Mutating a minibinder against a Clostridium tetani sigma factor

This site posed a problem of mixed chemistry. Its helices displayed aromatic and aliphatic side chains among amides and charges, so a binder had to cover greasy surface without stranding polar groups away from water. The target was an RNA polymerase sigma factor from Clostridium tetani, possibly one domain of it, and the 71-residue minibinder faced it with two helices.

Target sequence: MMLNRNKNKDKSKHFNQLVSMIWPDVVKYIFSITKNETLTEDVLQNTLIIAYKNFSKLKDIDKFKSWVFTIARRESITLIKKYKREVTIKNNIIEIIPDENFSLPEQCILREELIML

Starting binder: MPMEFQVHRFLHRRAEKNFREFKRTGDRKKLRTAIEAIEIVVDLLRSQVPDDDPELLARIKEEEFYKSFLN

The predicted pose of the binder on its target:
Amino acid sequence: MMLNRNKNKDKSKHFNQLVSMIWPDVVKYIFSITKNETLTEDVLQNTLIIAYKNFSKLKDIDKFKSWVFTIARRESITLIKKYKREVTIKNNIIEIIPDENFSLPEQCILREELIML
Amino acid sequence: MPMEFQVHRFLHRRAEKNFREFKRTGDRKKLRTAIEAIEIVVDLLRSQVPDDDPELLARIKEEEFYKSFLN
């Protein structure tokens, strides 16, 4: 018997609602770790993809925020390590990107765009 | 502040960026990343709009187009 509740549609709609509720907090949390607005966007995108793919496994919906934060912390660490390797490679060939994360993007402008929504 | 955050719009930027990079560099990891993102974009849109919605149909065509490069 086919499920007539449209569970896939319910999942996707519910996911969007939950993300919307926590979005400003998730952005601030990730930025506090990465201190880099471009990297924060990449971490956010990775985090949402992982969370979406595994959302059906979350048994306690009240834990959604903490569950997403756990994913976000892991992805932040992973992408920070990847970013450092890429900057090192560029510095070894020819300097193309400055060596300070806060000197790359204008932090206040990009932060407003990510938080404002 | 607008309160209607749409995950599909946010992830569509990831799909487009990675596909552009694939077209520019040939990096097939970027192609796979774009496909992963556009698949989720389509899933999210299907939950919010009718099956004949023009935006949904456009994202489905993008998904098909990206996947055509896997062969």

Every structure here was predicted, and each verdict on binding was computed from those models rather than measured. Mutations were always in the binder, and each mutant was built on and compared with the running best.

Mutant 1. I40E replaced a helix 2 isoleucine that lay against target I49 and Y52. Once it was in the sequence, predicted affinity was far lower. The mutant could not be placed on the target with confidence, so its contacts were unknown. Burying a carboxylate against nonpolar side chains was the likely cost.

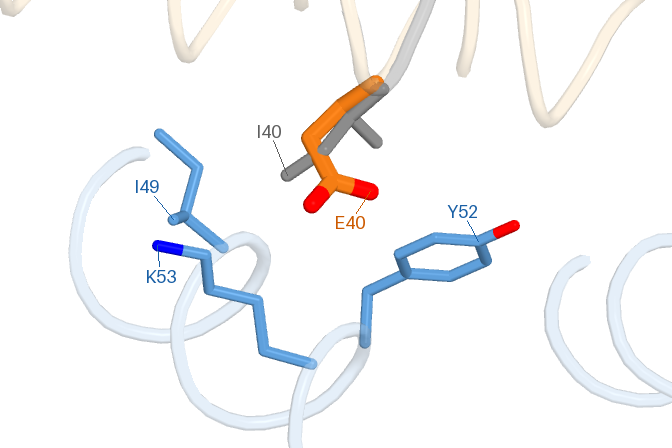
I40E laid onto the earlier pose, with the old side chain gray, the new one orange and target I49, Y52 and K53 blue. In every panel, a dashed line is a polar contact in that particular model; the text goes by what most predictions agree on, which may be fewer bonds.

Mutant 2. K29E changed a helix 2 lysine with no lasting target contact, and I40M changed the isoleucine on target I49 and Y52. My read on the pair was a probable loss in predicted affinity. E29 stayed free, while M40 kept both partners and reached target K53. Flexible methionine may have fitted less snugly, though the charge reversal could also have contributed.

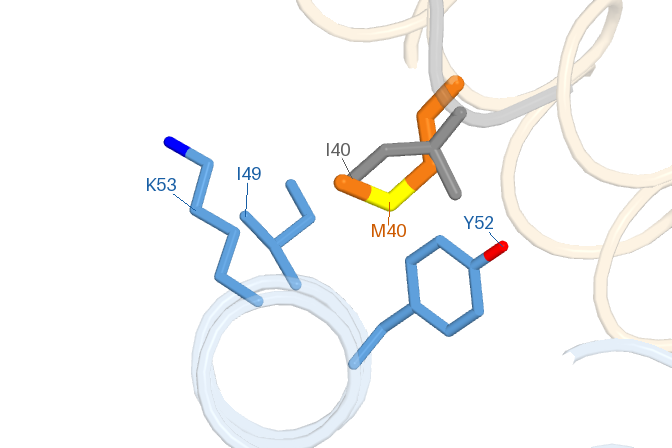
I40M beside target I49, Y52 and K53.

Mutant 3. F10H altered a helix 1 ring seated among target W23, E41, L44, Q45 and L48, and I40V shortened the side chain on target I49 and Y52. Note on these two: computed binding went down sharply. H10 retained only target W23 and a backbone hydrogen bond with target Q45, and V40 lost target I49. The polar imidazole probably suited the pocket poorly, but this mutant alone could not apportion the loss.

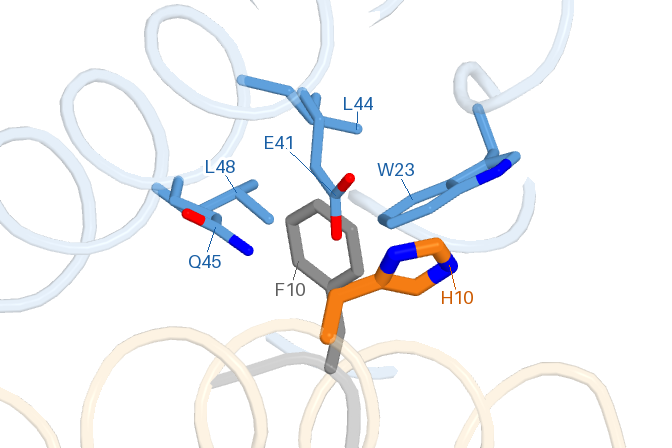
F10H among target W23, E41, L44, Q45 and L48.

Mutant 4. Q6H exchanged a helix 1 glutamine that grazed target N16. Once it was made, the modelled interaction was about that of the running best. Histidine grazed the same residue, so there was apparently little to gain or lose.

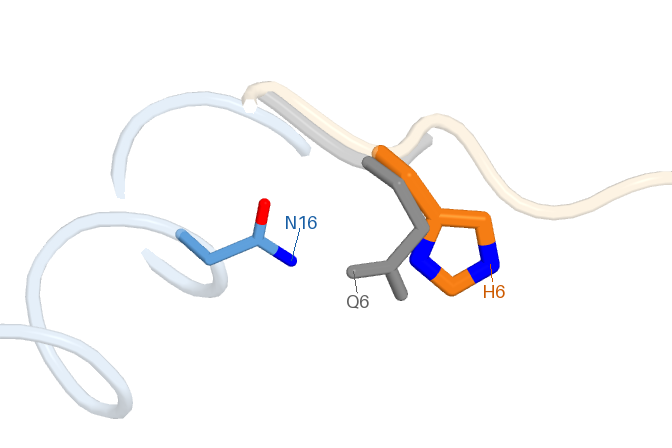
Q6H near target N16.

Mutant 5. S47W put an indole where a helix 2 serine met target K9 and S12. With it adopted, the target was expected to be held about equally tightly. Tryptophan met the same two residues, and binder F5 lost its packing against target S20. These polar neighbours probably offered a large ring little to bury.

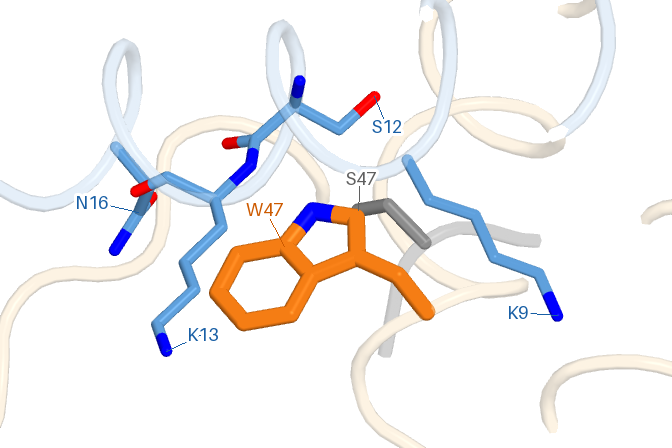
S47W with target K9, S12, K13 and N16.

Mutant 6. M1V, at the N-terminus, and H8P, in helix 1, replaced two residues without stable target contacts. Annotation for the binder: the pair was predicted to make it bind better. V1 rested on target L117 and P8 brushed target N16. Binder Q6 and V7 gained target W23 and binder M3 gained target S20, while binder F5 left target V19 and S20. The start of the helix seemed to have reseated, though neither mutation could be credited alone. Both were carried forward.

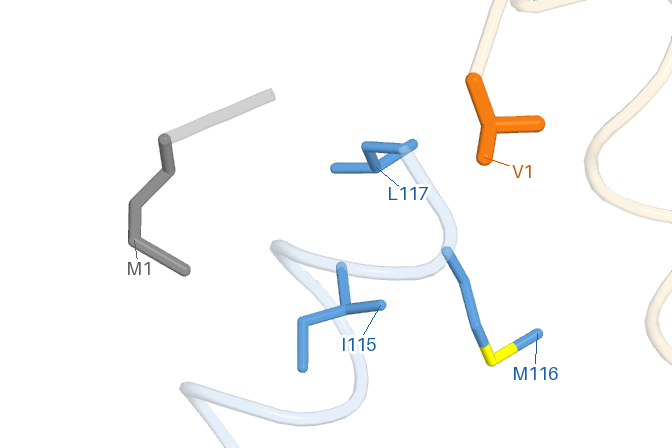
M1V near target I115, M116 and L117, with the old binder laid onto the new pose.

Mutant 7. Q6V replaced a glutamine now lying on target W23 and L117, and D51W a loop aspartate that skimmed target K9. With both in the sequence, predicted affinity was essentially unchanged. V6 kept target W23, W51 found no regular partner, and binder Q48 lost target N16. The lost contacts were probably peripheral.

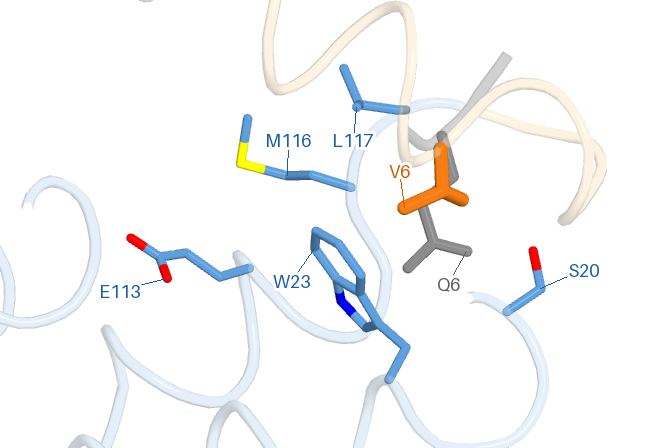
Q6V with target S20, W23, E113, M116 and L117.

Mutant 8. P8M replaced the helix 1 proline that brushed target N16. I read this as a probable gain in predicted affinity. M8 itself had no consistent target contact. Binder L11 moved from target Q45 and I49 to target L48, and binder R14 gained a salt bridge with target E41. Restoring the backbone NH that proline lacks may have let the helix settle better. This became the running best.

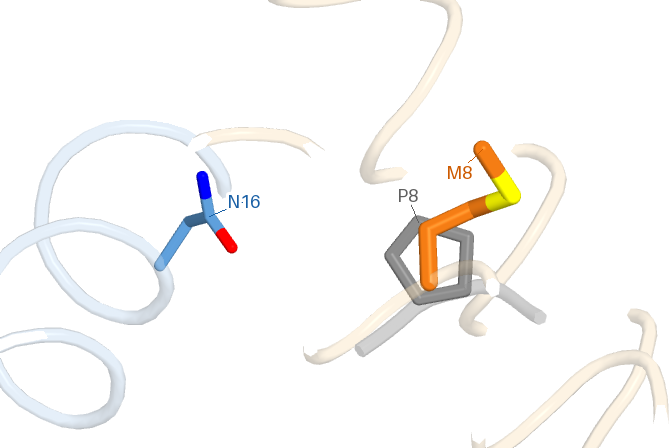
P8M near target N16.

Mutant 9. I40V, now alone, trimmed one carbon from the side chain on target I49 and Y52. Once it was made, the computed interaction was roughly preserved. V40 held only target Y52, which binder L44 now also touched. A slightly smaller branched residue apparently sufficed, pointing to F10H as the trouble in mutant 3, albeit on a different background. Isoleucine stayed.

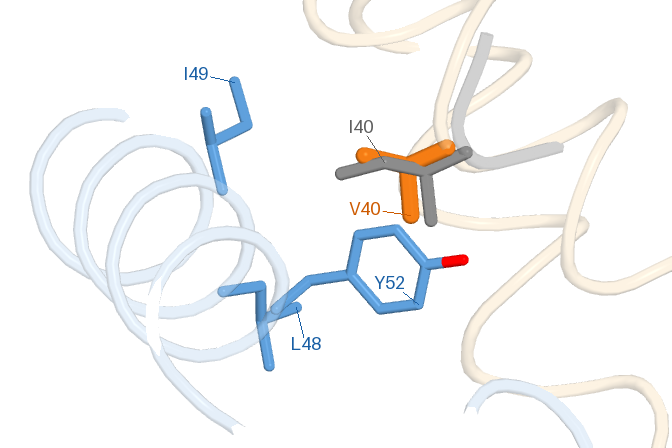
I40V beside target L48, I49 and Y52.

Mutant 10. I40A cut back the same isoleucine, and D43H replaced a helix 2 aspartate that leaned on target Y52 and hydrogen-bonded to target N8 and Y52. With these adopted, the target was predicted to be held far more weakly. A40 lost hold of the target, whereas H43 kept target Y52 and traded target N8 for S12. Lost hydrophobic packing seemed the likelier cause, although the mutations were not separated.

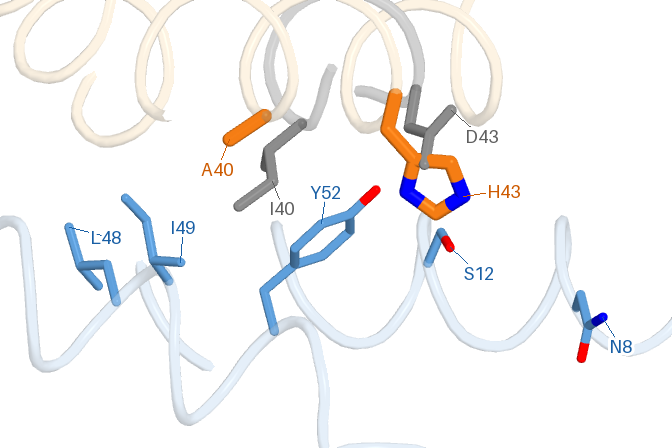
D43H and I40A with target N8, S12, L48, I49 and Y52.

Mutant 11. R14E reversed a helix 1 charge that bridged to target E41 and D42 and hydrogen-bonded to target Q45. Note on R14E: modelled binding more or less stayed put. E14 still touched target Q45 but sat near both acids, with which binder K17 now formed salt bridges. That lysine may have offset the repulsion.

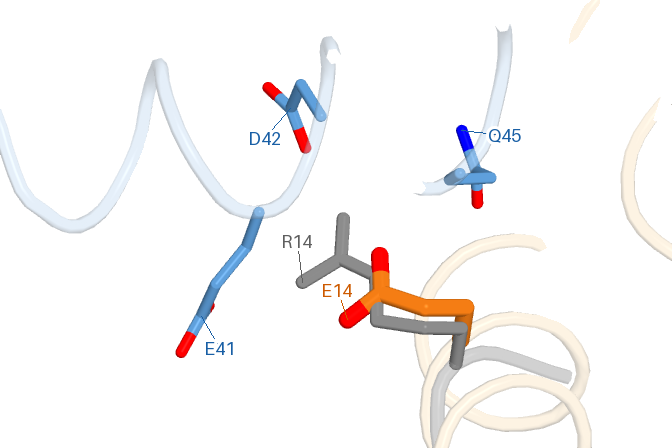
R14E facing target E41, D42 and Q45.

Mutant 12. R13H removed a helix 1 salt bridge with target E41, and R14E again removed those with target E41 and D42. The annotation here was that the binder was expected to bind much as before. H13 left the target, E14 faced the acids, and binder K17 again paired with both. One well-placed cation was perhaps enough.

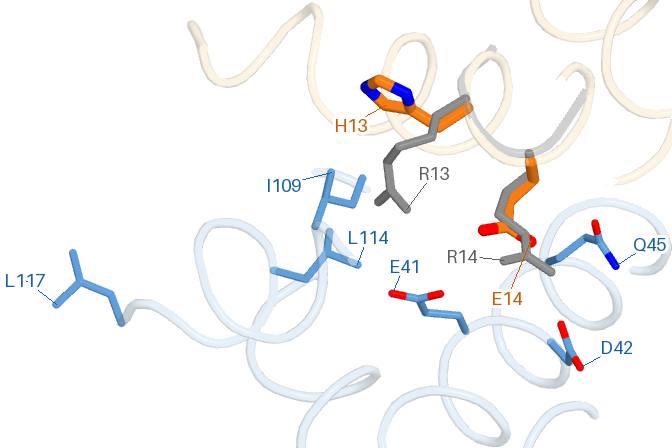
R14E and R13H with target E41, D42, Q45 and L114.

Mutant 13. L44I moved the branch point of a binder helix 2 leucine that touched target S12. Once it was in, computed affinity was about the same. I44 touched target N16 instead, and binder V1, M3 and Q6 picked up contacts. This polar edge seemed indifferent to the isomer.

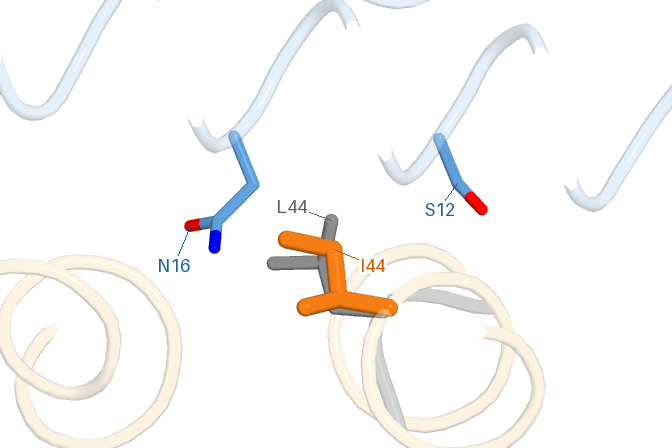
Binder L44I near target S12 and N16.

Mutant 14. D43E lengthened the acid bonded to target N8 and Y52, and P50G replaced a loop proline with no settled target partner. My read was probably no real difference in predicted affinity. E43 kept its packing and hydrogen bond with target Y52 but lost target N8, and binder D51 lost its salt bridge with target K9. Both lost links appeared dispensable.

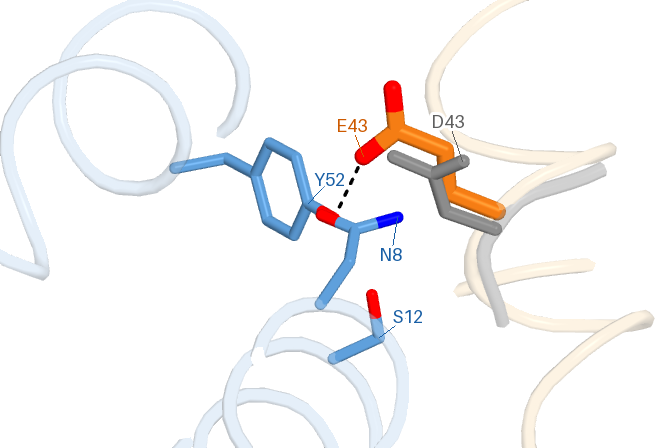
D43E with target N8, S12 and Y52.

Mutant 15. In helix 1, E4R changed a residue with a backbone hydrogen bond to target N16, and Q6L one that lay on target W23 and bonded to the backbone of target M116. Once they were made, the modelled interaction was undermined. R4 kept its bond. L6 lost its own, although it lay against target W23, E113 and M116. Binder L11 and R14 shifted toward target I49, giving up contacts gained in mutant 8. Either mutation might have displaced the helix.

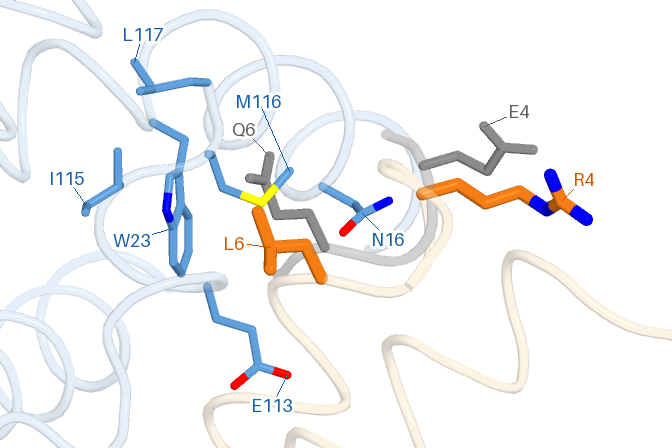
Q6L and E4R with target N16, W23, E113 and M116.

Mutant 16. F10N put a small amide in place of the ring surrounded by target W23, E41, L44, Q45, L48 and L114. With it adopted, the predicted hold on the target was far weaker. N10 reached only target W23. Asparagine probably left a largely hydrophobic pocket unfilled, in keeping with the histidine mutant.

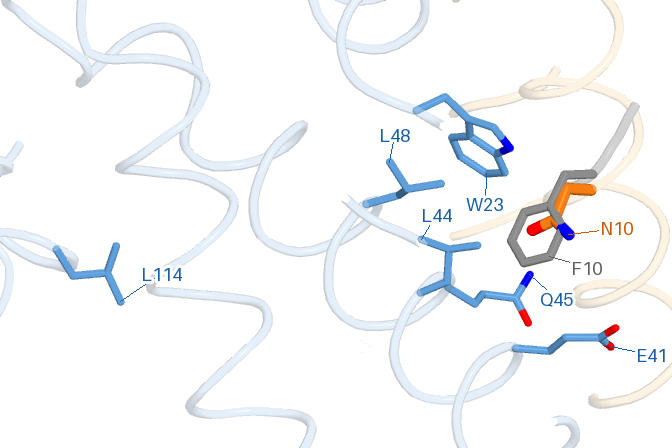
F10N among target W23, E41, L44, Q45, L48 and L114.

Mutant 17. T33F and I40F placed two rings on helix 2, where threonine had touched target Q45 and isoleucine target I49 and Y52. Annotation for this pair: it made the binder bind far worse in the model. F40 added target L48 and F33 made a backbone hydrogen bond with target Q45. However, binder L11 lost target L48, and binder R14 and N18 lost contacts with target Q45. Crowding by either ring was a plausible cause.

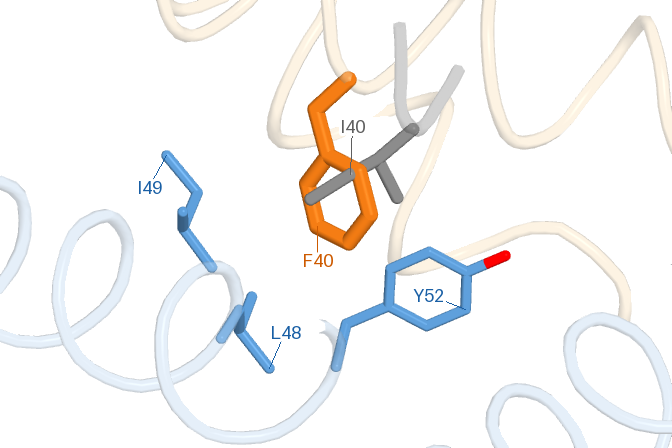
I40F beside target L48, I49 and Y52.

Mutant 18. E4D shortened the helix 1 acid that had a backbone hydrogen bond to target N16. Once it was in the sequence, expected affinity was about level. D4 kept the bond, which presumably did not depend on side-chain length.

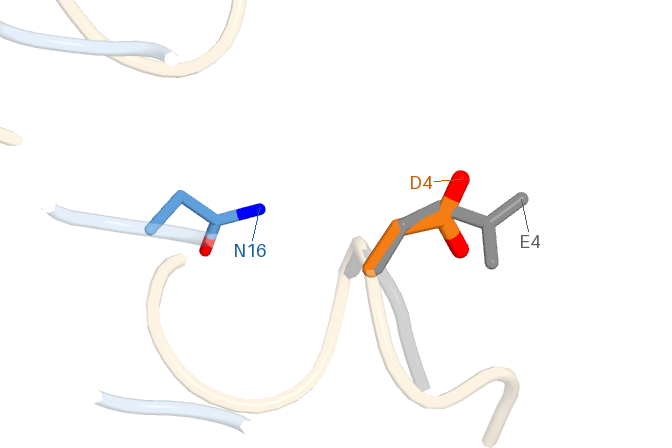
E4D near target N16.

The overall best was mutant 8, which carried M1V and H8M relative to the start. It was predicted to bind far better than the starting design, and its interface was modelled with confidence.

Final binder: VPMEFQVMRFLHRRAEKNFREFKRTGDRKKLRTAIEAIEIVVDLLRSQVPDDDPELLARIKEEEFYKSFLN

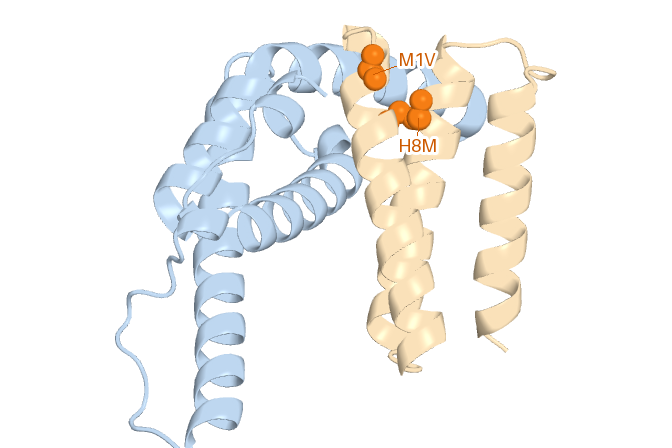
The final complex, with the target pale blue, the binder pale orange and the side chains changed by M1V and H8M as orange spheres.

The predictions favored two hydrophobic anchors on the binder. Position 10 wanted phenylalanine in the pocket around target W23, L44 and L48, and position 40 wanted a medium, branched side chain, isoleucine or valine, against target Y52. Either acid served at position 43 to hydrogen-bond with that tyrosine. The gains came from outside the anchors, apparently through the seating of helix 1, with methionine preferred to proline at position 8. The arginines facing target E41 and D42 were replaceable, at least with binder K17 nearby, and tryptophan at the rim added no evident benefit. The models argued against small or polar residues at position 10 and a negative charge at position 40. Less certainly, since each came with a second mutation, they also disfavored alanine, methionine and phenylalanine at position 40, and E4R and Q6L were best avoided as a pair.